Substitutions in a nanobody against Nocardia thioredoxin

The target is thioredoxin from Nocardia.

Target sequence: MSGTLKDVTGASFEREIERSERPVLVLFWAAWDGWAEYQAVLGEVVAGYRGKVDGCRINADEHADTAAKCGVRALPTLVLFDRGVWVAQKPGVRTKEQLIAFIDQHL

Starting nanobody, numbered sequentially along the chain: QVQLQESGGGLVQAGGSLRLSCAVSGITVSEYMMYWYRQAPGKQRELVAIINTAGLKSYADSAKGRFTISRDNTKNTVYLQMDNLKPEDTAVYYCNADDAFDDYWGQGTQVTVSS

Predicted complex (target, then binder):
């Protein structure tokens, strides 16, 4: 079962991430990064965590200030927030198994 | 060419403190995700602390309130200050640098906490 990552912007960041009461897995991406299939894999993984972990994506070209505040330098990059607090991040593309391990390590 | 060299480990009494250092050459620490991990005998390696390129920090539950990760960009060095040490903190501690392309590890430094 696959899911679609919700688009979050600099304007919605506070509401969707900082004020979330659950962990949020955030993908920072850009159209030029060439990893559209990775987003689909991520959506599938997050769907397996329904009710436990939310997923979203932030276009780093359109929201460069937000990416910089989160310490995002390379794209794509995953960042995990828990109840508004930065917990961990992983730059680059990860396998489905690595994504599951990354999430589980921080629950 | 890239080297991560841990130091500062040793034998310490419970309740004591140690400061671990990870001196890095060949890369710039402020451009990498920097981690401390530890591995005790017979256990899997576990994450201890993270500092990202923006200086945001995170800690494992076992380390919160006792350990502090920091970075000195002028010395290209990452530190782990460990206070109120417990026998359960006995492990080899490893420094790790990661970005989208590269994943570098040090050889580790032994920390032994006696009761």

Every structure and every effect on binding described here comes from computation, with no experimental measurement behind it.

1. Q: The starting nanobody has no reliably modelled position on the target, so its contacts are unknown. What do A100L and F101Y do together in its CDR3 loop? A: The modelled interaction gets stronger, and this candidate becomes the running best. Binder L100 rests against target P91, while Y101 makes no consistent contact. The larger leucine plausibly supplies a nonpolar partner for the proline ring, although neither substitution is tested alone.

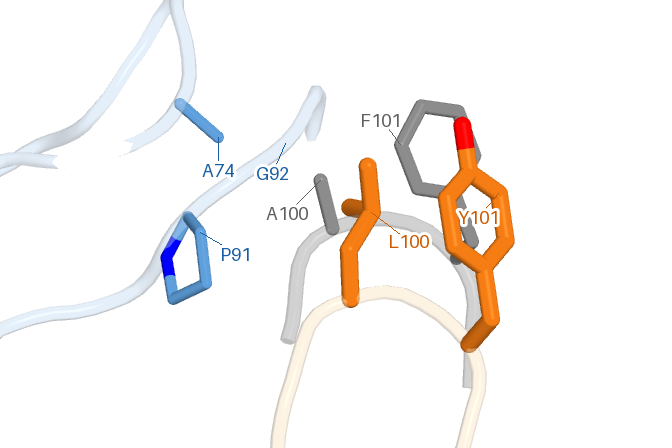
A100L and F101Y near target A74, P91 and G92, with old side chains in gray, new ones in orange and target residues in blue. The close-ups each come from a single predicted structure, whose polar contacts are dashed; a bond that most other predictions lack is treated as absent in the text.

2. Q: Binder L56, in CDR2, lies against target C70 and W86. How does L56R fare? A: Predicted affinity falls sharply, so leucine stays. The candidate can no longer be placed on the target with confidence. Cysteine and tryptophan offer a largely nonpolar surface, which probably suits leucine better than a long, charged arginine.

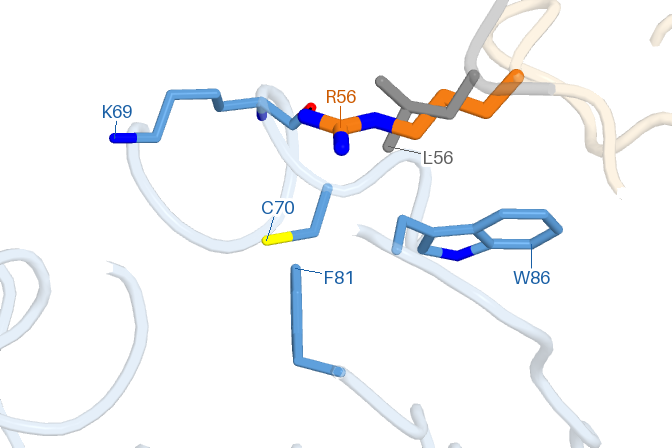
L56R with target K69, C70, F81 and W86.

3. Q: Binder D98, in CDR3, has no lasting contact with the target. What happens when D98E lengthens it by one carbon? A: The substitution is predicted to boost binding and joins the running best. E98 forms a salt bridge with K90, on a target strand. Both acids carry the same charge, so the likely difference is reach: glutamate can bring its carboxylate up to the lysine.

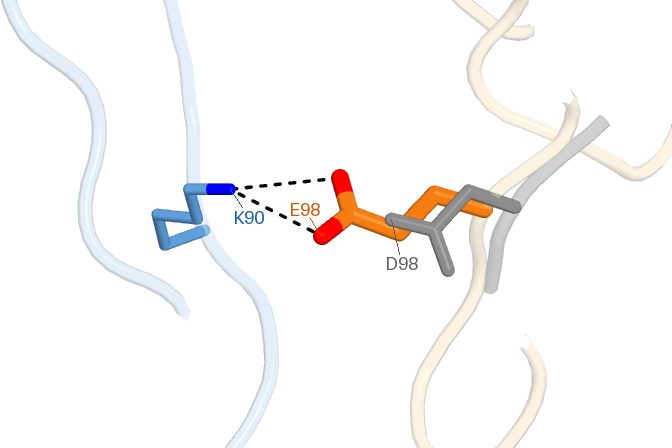
D98E with target K90.

4. Q: Next along CDR3, binder D99 only grazes target P91. What comes of D99F? A: Predicted affinity rises, and F99 is carried forward. The phenylalanine sits against target R73, A74 and P91. Its ring can cover alanine, proline and the hydrocarbon part of arginine, probably burying surface that a short, charged aspartate leaves exposed.

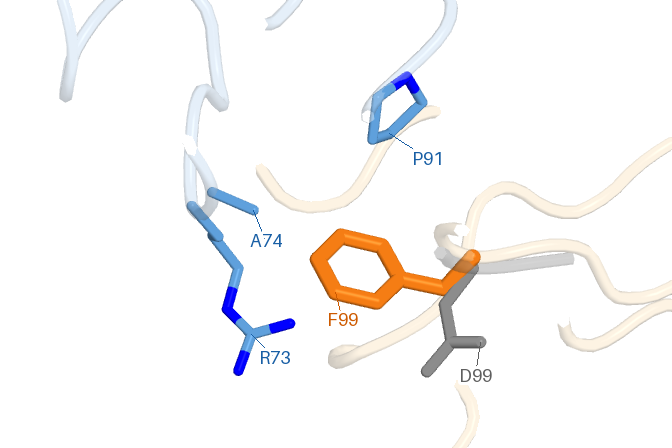
D99F with target R73, A74 and P91.

5. Q: Binder E98 pairs with target K90. With F99 now in place, what is the effect of going back with E98D? A: The modelled interaction gets much weaker, and the running best keeps glutamate. D98 makes only marginal contact with K90, and the salt bridge is gone. This supports the idea that the charge needs a long enough side chain to be useful here.

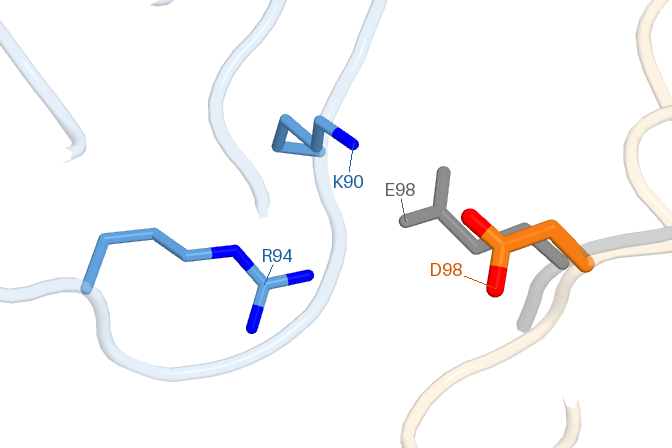
E98D with target K90 and R94.

6. Q: Binder S58, in CDR2, nestles against target W86 and V87 and hydrogen-bonds to the V87 backbone. What does S58I do? A: It is predicted to destabilize the complex severely and is dropped. No dependable binding arrangement emerges. Isoleucine lacks the hydroxyl for that hydrogen bond and adds bulk beside the target strand, and either change could be responsible.

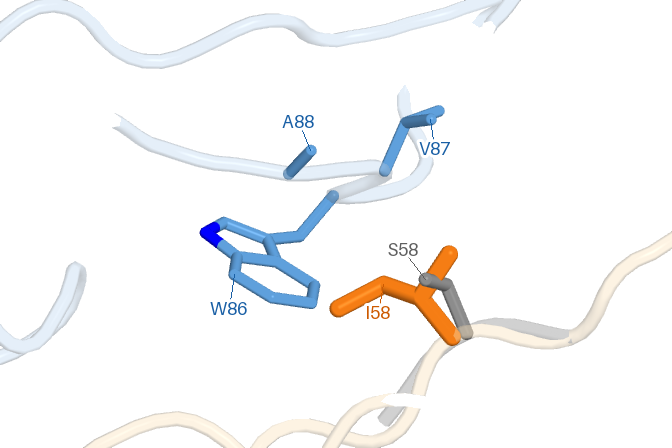
S58I laid onto the earlier design's pose, with target W86, V87 and A88.

7. Q: Binder E31, in CDR1, leans on target R73 and hydrogen-bonds to it through its own backbone, while binder E98 pairs with target K90. How do E31D and E98G fare together? A: Predicted affinity drops steeply, and neither is kept. D31 only skims R73, and G98 has no regular target partner. Losing the salt bridge could be explanation enough, given candidate 5, but the share due to E31D is unknown.

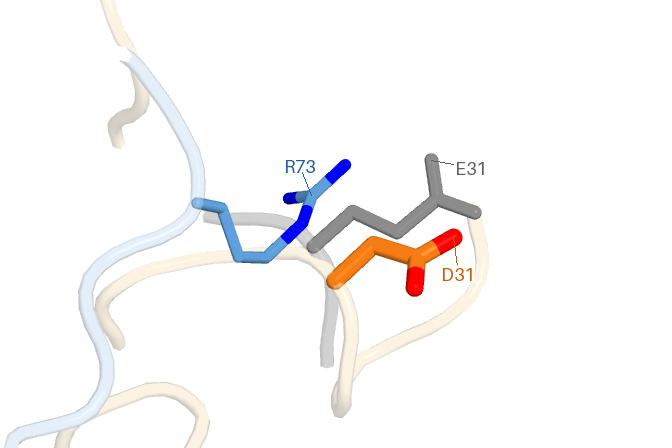
E31D with target R73.

8. Q: In CDR2, binder N52 touches target W86 and hydrogen-bonds to target Q89 and the C70 backbone, while binder S58 holds target W86 and V87. What follows from N52V with S58Y? A: The pair is predicted to diminish binding greatly, leaving the running best as it is. The nanobody's placement becomes uncertain. Valine cannot make asparagine's side-chain hydrogen bonds, and tyrosine may be too large for the serine's site, but their effects cannot be separated.

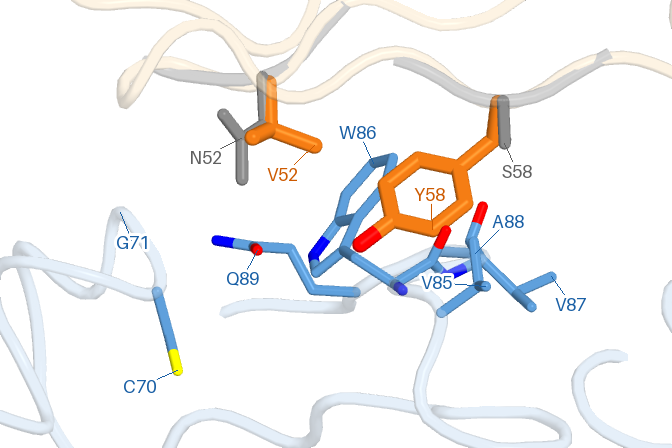
N52V and S58Y laid onto the earlier design's pose, with target residues including C70, W86, V87 and Q89.

9. Q: Binder S58 hydrogen-bonds to the backbone of target V87, next to W86. What about S58T, which retains a hydroxyl? A: The modelled interaction again becomes far weaker, so serine remains. This candidate also lacks a trustworthy position on the target. A hydroxyl alone is apparently insufficient, and threonine's extra methyl group may crowd the strand or turn the hydroxyl away from its partner.

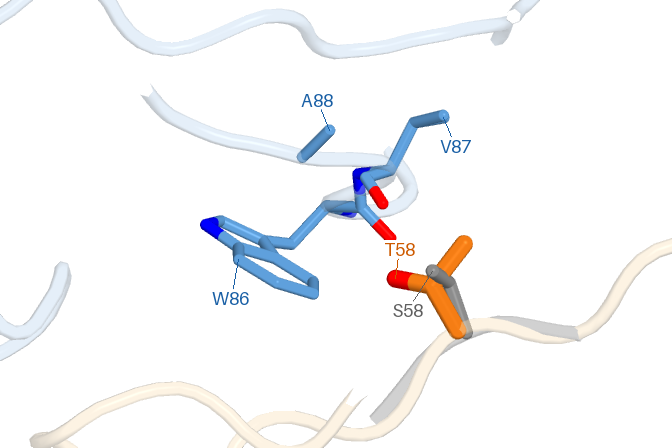
S58T laid onto the earlier design's pose, with target W86, V87 and A88.

10. Q: Binder L56 contacts target C70 and W86, and binder F99 covers target R73, A74 and P91. What do L56I and F99L do? A: Together they are predicted to destabilize the complex substantially, and both are discarded. I56 keeps the same partners, but L99 only brushes A74 and P91, and binder E31 loses its backbone hydrogen bond to R73. Poorer packing at position 99 is a plausible cause, though isoleucine's different branching at 56 may also matter.

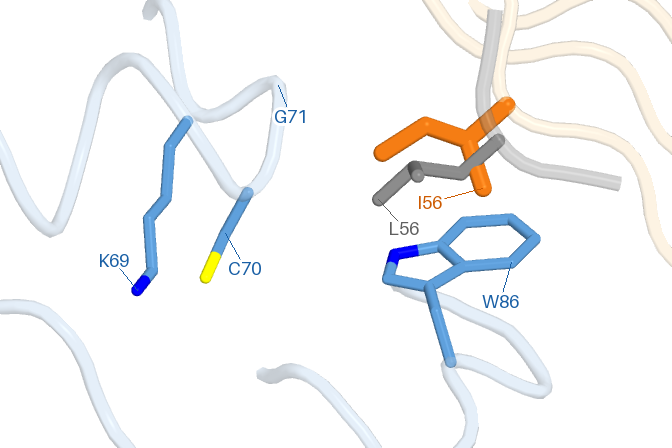
L56I with target K69, C70, G71 and W86.

11. Q: Binder T53, in CDR2, hydrogen-bonds to the backbone of target G71 and lies against target R73, while binder E98 bridges to target K90. What is the result of T53Q with E98D? A: Predicted affinity falls a long way, and the running best stands. Q53 still meets R73 but loses the G71 bond, D98 has no persistent contact, and binder E31 loses both its interactions with R73. Since E98D alone causes a large predicted loss, this says little about glutamine at 53.

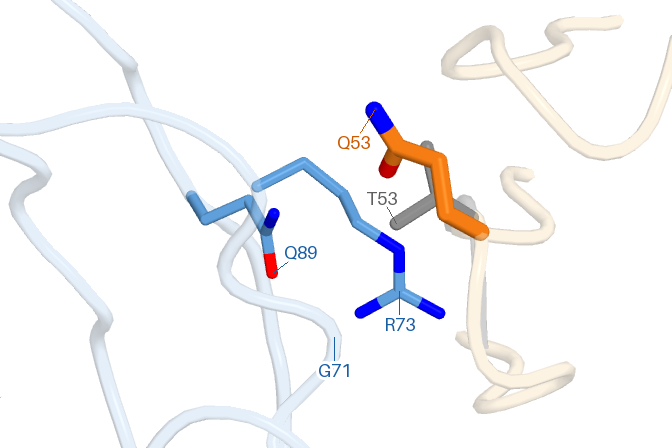
T53Q with target G71, R73 and Q89.

12. Q: What happens when T53I alone replaces the binder threonine that touches target G71 and R73? A: Predicted binding is about the same, and the running best keeps threonine. I53 rests on R73 without the G71 hydrogen bond, and the backbone bond from binder E31 to R73 also disappears. Either these bonds contribute little, or the larger nonpolar side chain makes up for them.

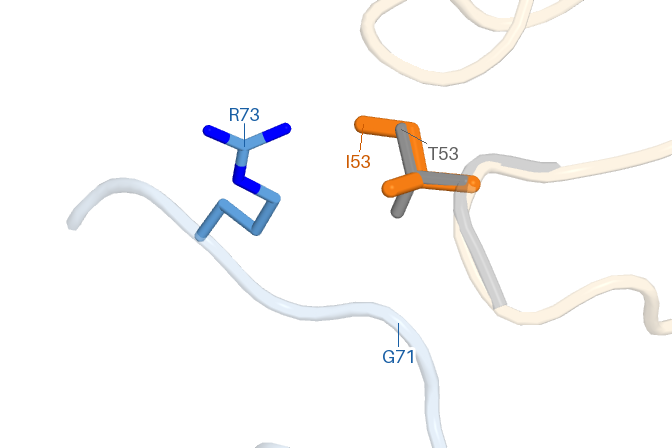
T53I with target G71 and R73.

13. Q: Binder F99 spans target R73, A74 and P91. How does F99M compare? A: The modelled interaction is essentially unchanged, and phenylalanine stays. Of those three partners, M99 retains only P91. Target R73 loses its contacts with binder E31 and gains a hydrogen bond to the backbone of binder S30. Methionine and phenylalanine both fit closely against P91, unlike aspartate or leucine at this position, which suggests that the proline is the partner that matters most.

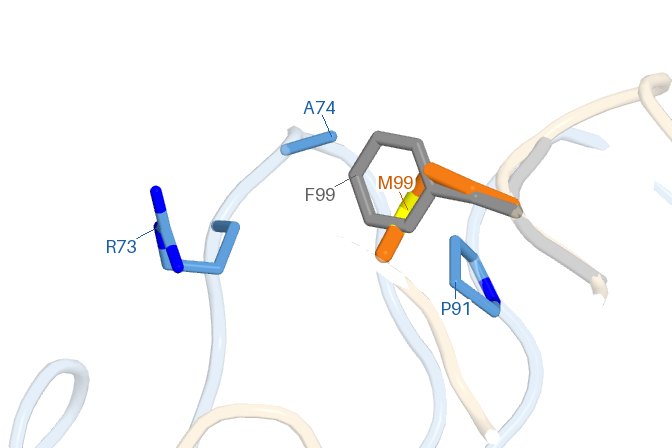
F99M with target R73, A74 and P91.

14. Q: Binder L56 meets target C70 and W86, and binder S58 meets target W86 and V87. What do L56Y and S58M do together? A: They are predicted to diminish binding severely, and neither is adopted. The candidate has no well-defined placement from which to read contacts. Both side chains grow, and methionine cannot replace serine's hydroxyl. The result fits the other substitutions at 58, so it gives no separate verdict on tyrosine at 56.

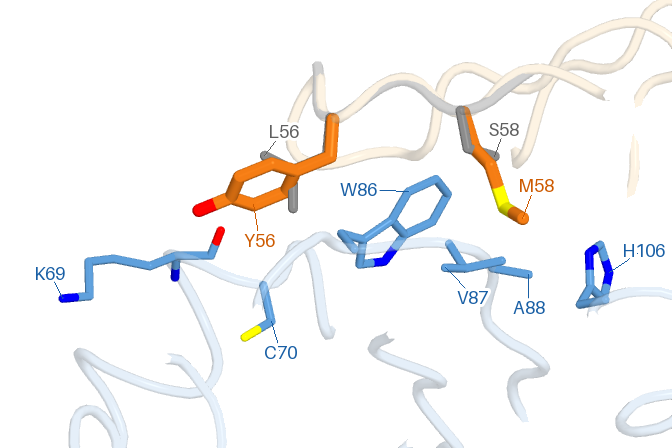
L56Y and S58M laid onto the earlier design's pose, with target residues including C70, W86 and V87.

15. Q: Binder K57, between those two CDR2 positions, makes only glancing contact with target W86. What does K57I change? A: Predicted affinity holds roughly steady, and lysine is retained. I57 is just as peripheral to W86. This side chain probably points mostly away from the target, which would explain why exchanging a charge for a nonpolar group matters so little.

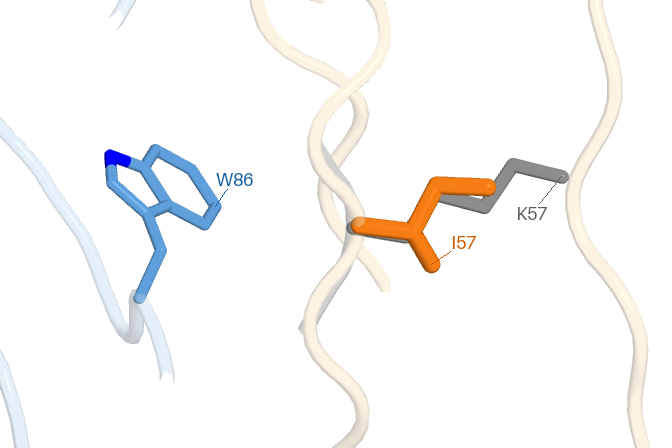
K57I with target W86.

16. Q: In CDR2, binder T53 bonds to the target G71 backbone and touches target R73, while binder A54 lightly brushes target A68, K69, C70 and G71. What comes of T53L with A54V? A: The pair is predicted to stabilize the complex and becomes the running best. L53 lies along R73 without the G71 hydrogen bond, V54 settles against G71, and binder E31 loses its contacts with R73. Added nonpolar packing on this target loop probably outweighs those losses, since glycine leaves room for a neighbor to approach closely. Neither substitution can take the credit alone.

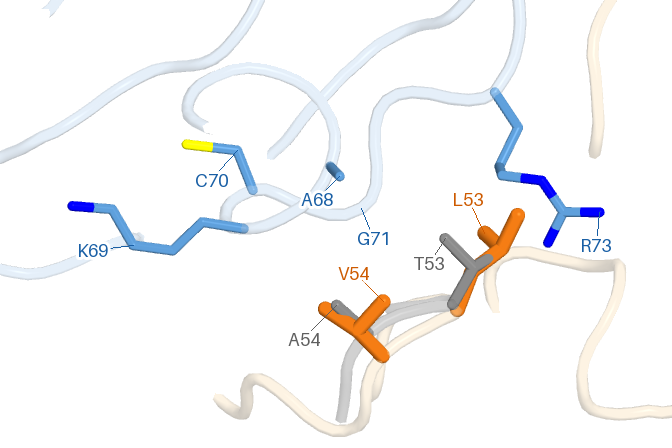
T53L and A54V with target A68, K69, C70, G71 and R73.

Candidate 16 is the best design overall. It carries T53L, A54V, D98E, D99F, A100L and F101Y, its interface is modelled with confidence, and its predicted binding is far stronger than that of the starting nanobody.

Final sequence: QVQLQESGGGLVQAGGSLRLSCAVSGITVSEYMMYWYRQAPGKQRELVAIINLVGLKSYADSAKGRFTISRDNTKNTVYLQMDNLKPEDTAVYYCNAEFLYDDYWGQGTQVTVSS

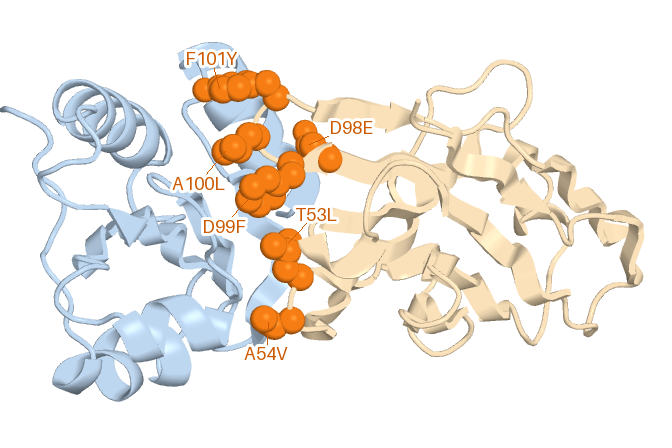
The whole final complex, with the target in pale blue, the binder in pale orange and the side chains that differ from the start as orange spheres.

The predictions favor a binder that covers the target strand from W86 to P91 and the neighboring loop around G71 and R73. Target W86 is a hub, contacted by binder M33, I50, N52, L56 and S58, while binder framework residue L47 meets Q105 on a target helix. M33, L47 and I50 are never varied, so their importance is inferred from contacts alone.

In CDR2, the predictions favor a small serine at 58, bonded to the target backbone, and leucine at 56. Asparagine at 52 supplies further hydrogen bonds, though it is never changed on its own. Leucine and valine are favored as a pair at 53 and 54, while 57 accepts either lysine or isoleucine. In CDR3, the preference is for glutamate at 98, long enough to reach target K90, and for nonpolar cover over target P91, provided by phenylalanine or methionine at 99 and probably leucine at 100.

The changes to avoid are shortening the acid at binder position 98, putting arginine at 56 or aspartate at 99, and enlarging serine 58. Chemical similarity is a poor guide at the most sensitive positions: E98D and S58T each differ from the favored residue by a single carbon, and each is predicted to weaken binding greatly.